The target is an addiction module protein from Lysobacter, possibly just one domain of it: MSYFNTLPNAADPHLLTAIIRTAKEECEHATWEELEPVLAEAWEDLRGADEPSWDLVVDEIQQASLATARNEPN

The starting binder is a nanobody (VHH): QVQLQESGGGLVQAGGSLRLSCAASGSTYRIIFFGWYRQAPGKEREQVAGILGAGYTLYADSVKGRFTISRDNDTVYLQMNSLKPEDTAVYYCAAKIVPGGGSPRRPSYWGQGTQVTVSS

A model of the two together, with the target as the first chain:
Amino acid sequence: MSYFNTLPNAADPHLLTAIIRTAKEECEHATWEELEPVLAEAWEDLRGADEPSWDLVVDEIQQASLATARNEPN
Amino acid sequence: QVQLQESGGGLVQAGGSLRLSCAASGSTYRIIFFGWYRQAPGKEREQVAGILGAGYTLYADSVKGRFTISRDNDTVYLQMNSLKPEDTAVYYCAAKIVPGGGSPRRPSYWGQGTQVTVSS
């Protein structure tokens, strides 16, 4: 066991992908303001204790879910 | 507003199978997450499985490969195969719902639980 690994655990990529895809689908039916609290509760229920809390990932998730990428118009 | 009714629990021999169901009724506009949770005596409640949106599934490591969550509209299922005595617990269904127009914001709803007992 190494005490030199001081970096926090990264988010589970499967959970991150699942939340982003869910948010993309639901934004056709609700505003981000309506959706975010529900996604936050789901994230906190599903993440591991050593993985980032919602506050640390929400901006990335929002950006991925609502962004129109300038270099990928489709 | 929303009621969740679990069914399918019971007593089963180790190695056996059970299928749990949970039906949501009431103001069920856009359920975005169903989860199954369990609590064994003397232990904290733990998440067993979840299903997001139309089909993304997540499982606790202790049940991966043995349990399968699935969803049909407002009903969620948990197929439990290769059951072990360690799976003995009360199993709870939960749902998270995006509020519809005119509905109060209560994102999380819970069932009353169903007992699963696995004998060796």
């Amino acid at each position: 066991m190494s005490y030199f690994n001081t970096l926090p655990n990264a988010a589970d990529p499967h959970l991150l992908t699942a939340i982003i895809r869910t948010a993309k689908e639901e934004c056709e039916h609700a505003t981000w303001e309506e959706l975010e609290p529900v996604l936050a509760e789901a994230w906190e229920d599903l993440r591991g204790a050593d993985e980032p809390s919602w506050d640390l990932v929400v901006d990335e998730i929002q950006q991925a879910s609502l962004a129109t990428a300038r270099n990928e118009p489709n | 507003q929303v009621q969740l009714q679990e069914s399918g629990g019971g007593l089963v021999q180790a190695g056996g199978s059970l299928r749990l169901s949970c039906a949501a009724s009431g103001s069920t506009y856009r359920i975005i997450f169903f989860g199954w949770y369990r609590q064994a005596p003397g232990k904290e409640r733990e998440q067993v499985a979840g299903i997001l949106g139309a089909g993304y599934t997540l499982y606790a490591d202790s049940v991966k490969g043995r349990f399968t969550i699935s969803r049909d509209n407002d009903t969620v299922y948990l197929q439990m195969n290769s059951l072990k005595p360690e799976d003995t617990a009360v199993y709870y269904c939960a749902a998270k719902i995006v509020p519809g127009g005119g509905s109060p914001r209560r994102p999380s709803y819970w069932g009353q639980g169903t007992q699963v007992t696995v004998s060796s």

The site is mostly helical, with hydrophobic target residues (A18, I19, V38, A42, L46) flanked by acidic ones (E26, E41, D45). Binder R30 forms a salt bridge with E26, and binder K96 pairs with E41 and D45. Numbering is sequential along each chain. All structures and binding effects here are predictions, not experimental findings. Each round mutates the incumbent, the best design so far.

Round 1 combines binder mutations L58K and V98Y. L58 in CDR2 rests on target L46, while V98 in CDR3 only grazes A30, E34, L35 and V38. Predicted binding surpasses that of the starting design, making this the incumbent.

K58 keeps the L46 contact and hydrogen bonds to the target backbone at L46 and R47. Y98 packs against E26, A30, L35 and V38 and hydrogen bonds to E26. Elsewhere, binder F33 reaches A42 and Y56 bonds to D12. Both longer side chains plausibly help, but their contributions can't be separated.

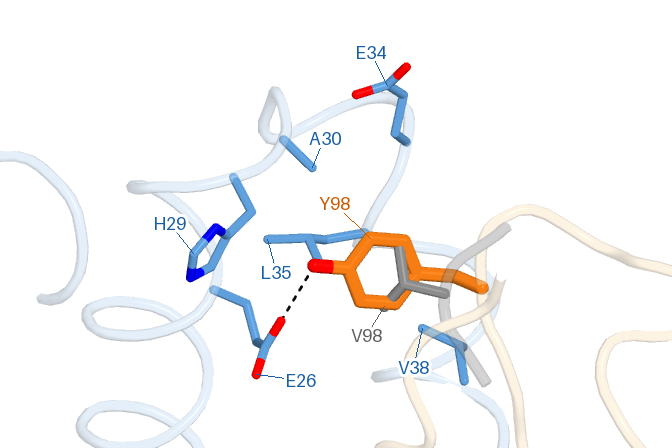
V98Y near target E26, A30, L35 and V38, with the old side chain gray, the new one orange and target residues blue. Dashes in these pictures mark polar contacts in a single prediction; the text goes by what most predictions agree on, which may be fewer bonds.

Round 2 is G102S, at a CDR3 glycine with no steady target contact. The mutation leaves modelled binding about as is, and the incumbent stays. Serine finds no partner either, and binder P107 loses its V38 contact at no evident cost.

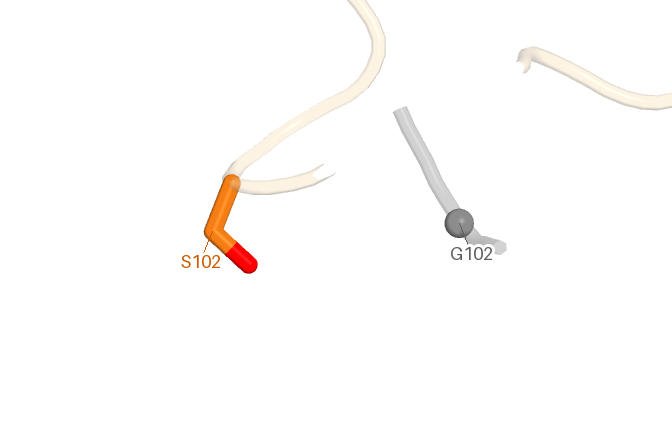
G102S, with the old binder laid onto the new pose and no target residue close enough to draw.

Round 3 tries G100I at another CDR3 glycine without a lasting contact. The variant is expected to bind about as strongly, so it isn't kept. Isoleucine also fails to engage the target, and hydrophobic bulk presumably needs a surface to cover.

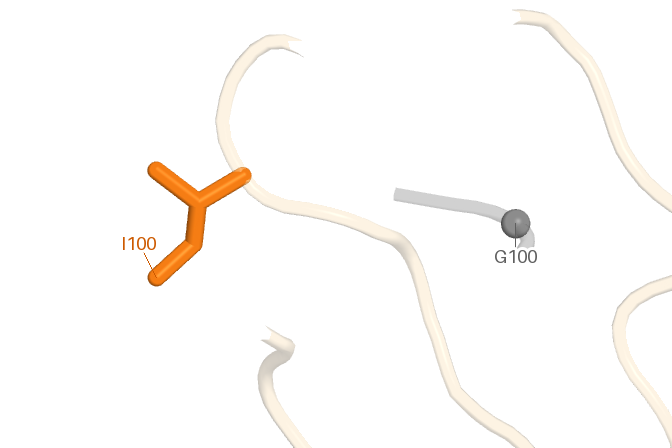
G100I, with the old binder laid onto the new pose and no target residue within drawing range.

Round 4 is Y56I in CDR2. The incumbent's tyrosine hydrogen bonds to target D12 and lies against H14, L15, A18 and L46. The mutation produces looser predicted binding. Isoleucine retains H14, L15 and A18 but loses D12 and L46, and binder K58 loses its bond to the L46 backbone. Either the ring or its hydroxyl could be what's missing.

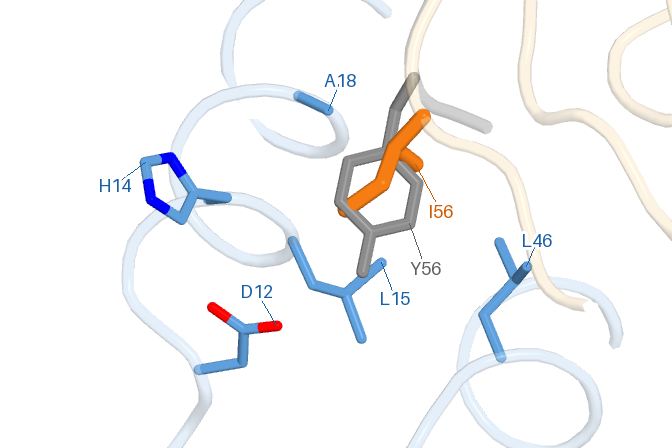
Y56I beside target D12, H14, L15, A18 and L46.

Round 5, Y56F, removes only the hydroxyl that bonds to D12. Were the binder to take this on, the predicted result would be little change, so Y56 stays. Phenylalanine keeps all of tyrosine's packing, which suggests the ring matters more than the hydrogen bond.

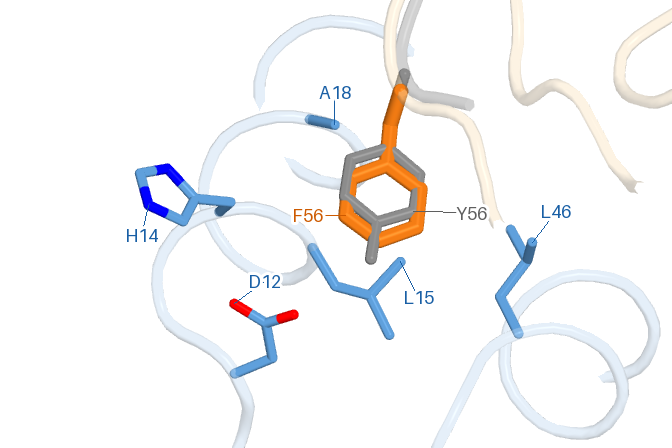
Y56F beside target D12, H14, L15, A18 and L46.

Round 6 pairs F33K with L52S. F33 in CDR1 sits against target A42, D45 and L46, and L52 in CDR2 against A18, I19 and L46. Predicted binding trails the incumbent's by a wide margin. The variant can't be placed reliably on the target, so there are no new contacts to read. Putting polar groups on a hydrophobic patch is a likely problem, though neither mutation can be blamed individually.

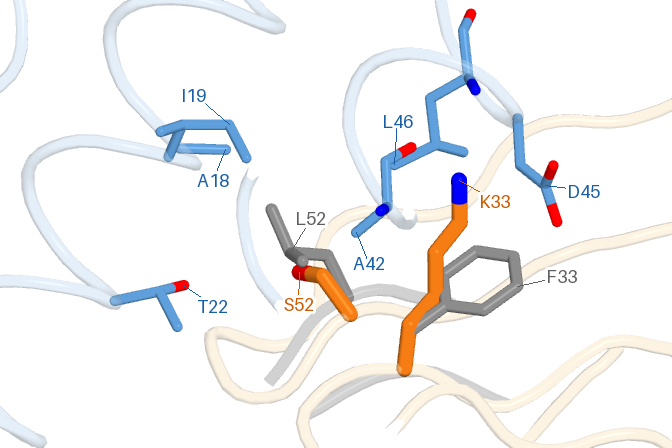
L52S and F33K laid onto the earlier design's pose, near target A18, I19, A42, D45 and L46.

Round 7 is L52I alone, changing the leucine that covers A18, I19 and L46. It weakens modelled binding. Isoleucine holds on to I19 and L46 but lets go of A18. The two side chains are the same size, so branching nearer the backbone probably spoils the fit.

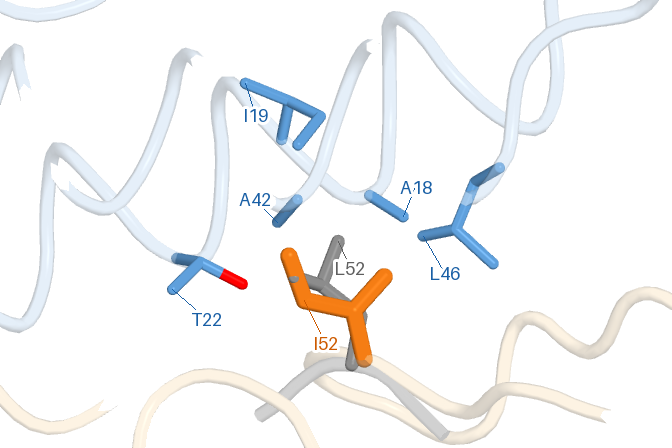
L52I among target A18, I19, T22, A42 and L46.

Round 8 tries Y56V, replacing the ring that spans H14, L15, A18 and L46. This variant is expected to bind less strongly. Valine reaches only H14 and A18, and is apparently too short to cover the patch.

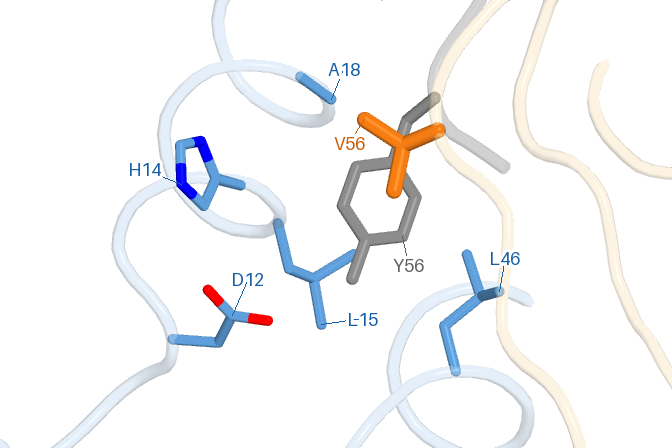
Y56V near target D12, H14, L15, A18 and L46.

Round 9 puts Y56T at the same aromatic contact, again producing looser predicted binding than the incumbent. Threonine touches only A18. It has a hydroxyl, but seemingly lacks the reach to use it on D12 or to replace the ring's packing.

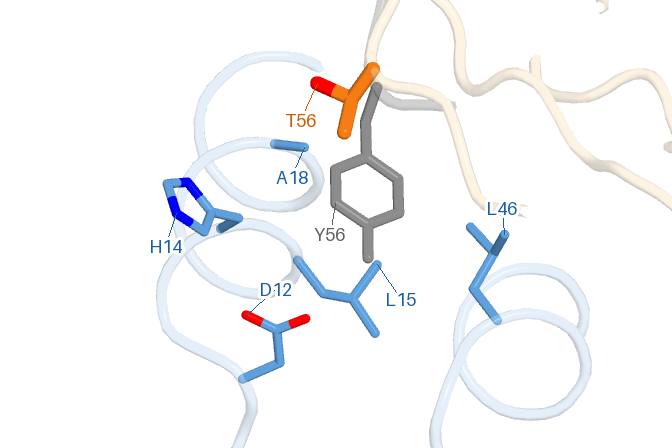
Y56T near target D12, H14, L15, A18 and L46.

Round 10 is F33W, enlarging the binder ring that meets A42, D45 and L46. The modelled result is a loss of binding. Tryptophan keeps A42 and D45 but loses L46, and binder K96 stops packing against A42 and D45. The bigger ring may be crowding its neighbour.

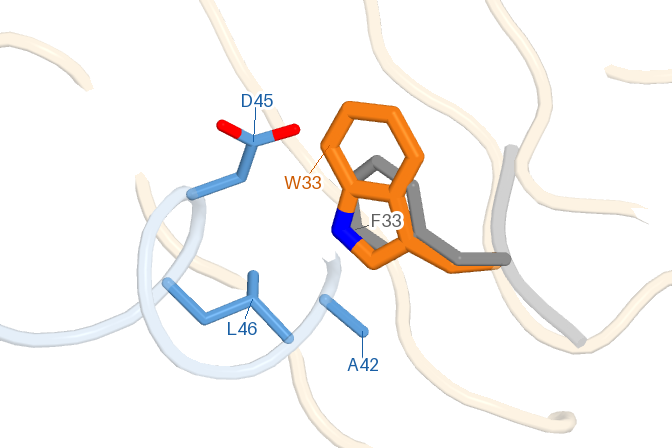
F33W against target A42, D45 and L46.

Round 11 is R30L in CDR1, where arginine lies along target E26 and H29 and pairs with E26's charge. Predicted binding falls far behind the incumbent's.

Leucine hardly meets either residue and cannot form the salt bridge, the likeliest cause. Binder Y98 also trades its E26 hydrogen bond for one to E34, and K96 loses packing on A42 and D45. A new bond from the G102 backbone to E34 doesn't make up the difference.

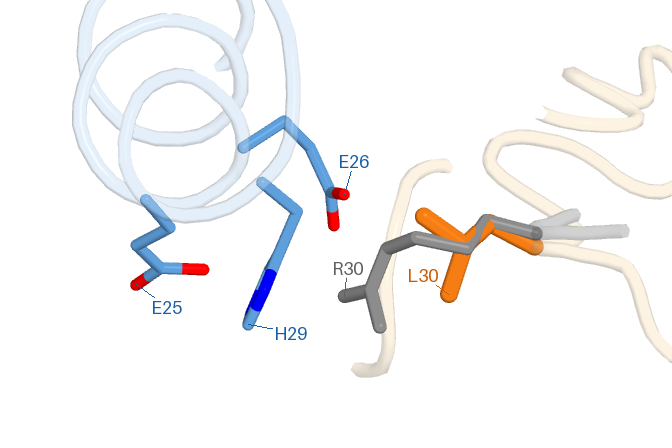
R30L next to target E25, E26 and H29.

Round 12 tries Y56P, removing the D12 bond and the ring that lies over H14, L15, A18 and L46. It greatly weakens modelled binding. Proline touches just A18, and K58 loses its bond to the L46 backbone. Threonine makes the same lone contact at less cost, so proline's rigid backbone may also distort CDR2.

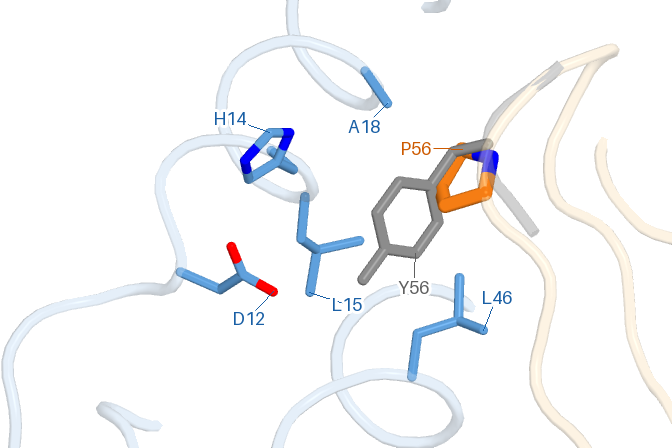
Y56P near target D12, H14, L15, A18 and L46.

Round 13 is Y98I. This tyrosine bonds to E26 and packs against it, A30, L35 and V38. The variant is expected to bind about as strongly, so Y98 stays. Isoleucine contacts only E26 and L35, suggesting that neither the ring nor its hydrogen bond is essential here.

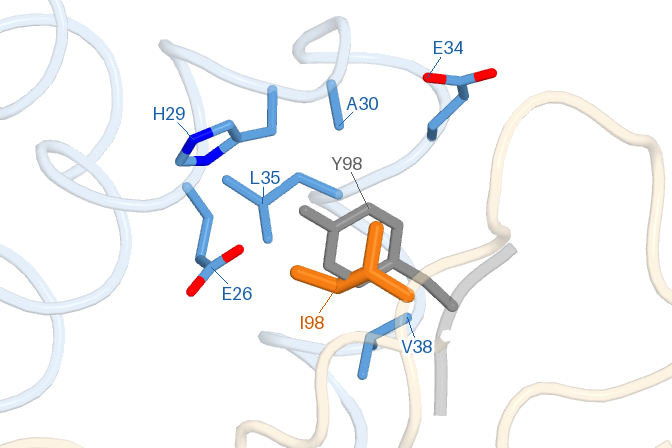
Y98I among target E26, A30, E34, L35 and V38.

Round 14 is P107Y, at a CDR3 proline resting on target V38 and E41. It produces tighter predicted binding and becomes the incumbent. Tyrosine preserves both contacts and extends to P37, so the gain probably comes from covering more of this helix.

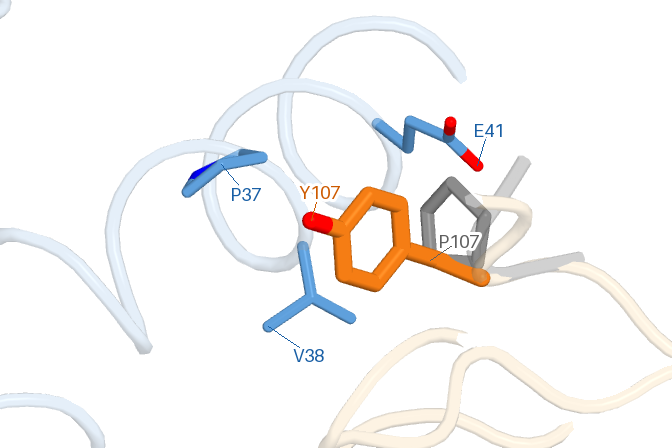
P107Y against target P37, V38 and E41.

Round 15 combines I32L and L52M. I32 in CDR1 packs against target E26 and V38, and L52 against A18, I19 and L46. The predicted result is a large loss of binding. Both replacements touch the same residues as before, so the contacts don't explain the drop, and it can't be assigned to either mutation.

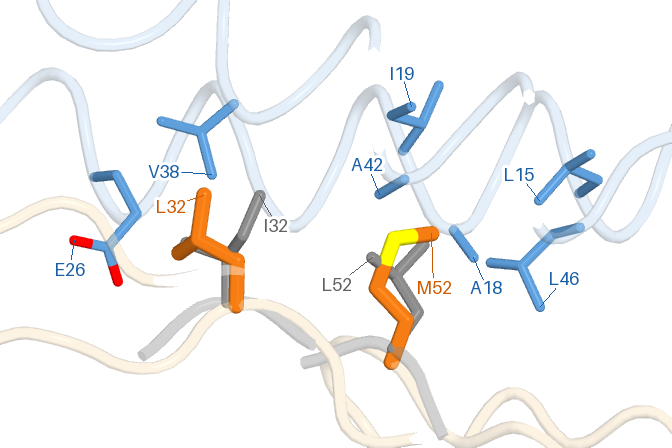
L52M and I32L near target A18, I19, E26, V38 and L46.

Round 16 is F33A, removing the ring that contacts A42, D45 and L46. Predicted binding surpasses the incumbent's, and the mutation is kept.

Alanine only brushes A42. Binder Y98 gains packing on E34, but Y37 loses its hydrogen bond to D45, Y56 leaves L46, and K58 loses its bond to the L46 backbone. These contacts don't account for the gain. Relief of crowding is one possibility, and would fit tryptophan's poorer showing.

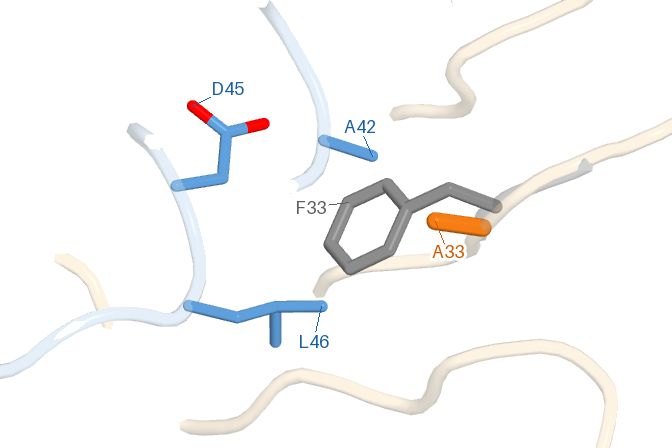
F33A facing target A42, D45 and L46.

The best design overall carries F33A, L58K, V98Y and P107Y, and is predicted to bind far better than the start, with a confidently modelled interface: QVQLQESGGGLVQAGGSLRLSCAASGSTYRIIAFGWYRQAPGKEREQVAGILGAGYTKYADSVKGRFTISRDNDTVYLQMNSLKPEDTAVYYCAAKIYPGGGSPRRYSYWGQGTQVTVSS

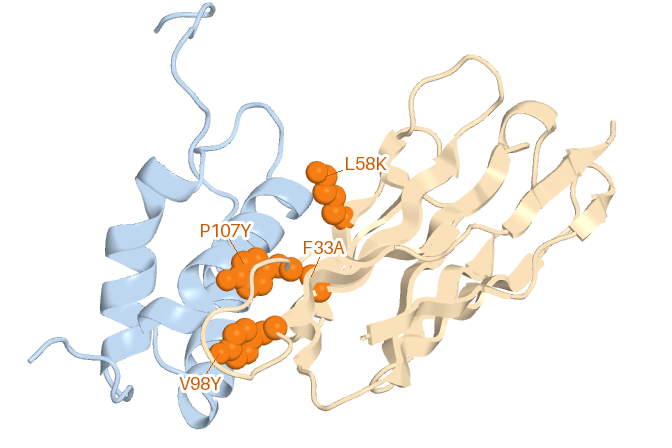
The final complex, with the target pale blue, the binder pale orange and side chains that differ from the start as orange spheres.

For this target, the predictions favor positive charge facing the acidic residues and well-fitted hydrophobic side chains between them. Binder R30 pairs with E26 and is costly to replace with leucine. K96 pairs with E41 and D45 from start to finish, though it is never varied. The models prefer leucine at 52 over A18, I19 and L46, an aromatic ring at 56 over H14, L15 and A18, tyrosine at 107 along P37, V38 and E41, and a small residue at 33. Position 98 accepts tyrosine or isoleucine, while K58, which bonds to the target backbone, is supported only alongside V98Y.

The predictions argue against short side chains, isoleucine or proline at 56, isoleucine at 52, tryptophan at 33, and the pairs F33K/L52S and I32L/L52M. The substitutions tried at 100 and 102 make no steady target contact and offer no predicted gain.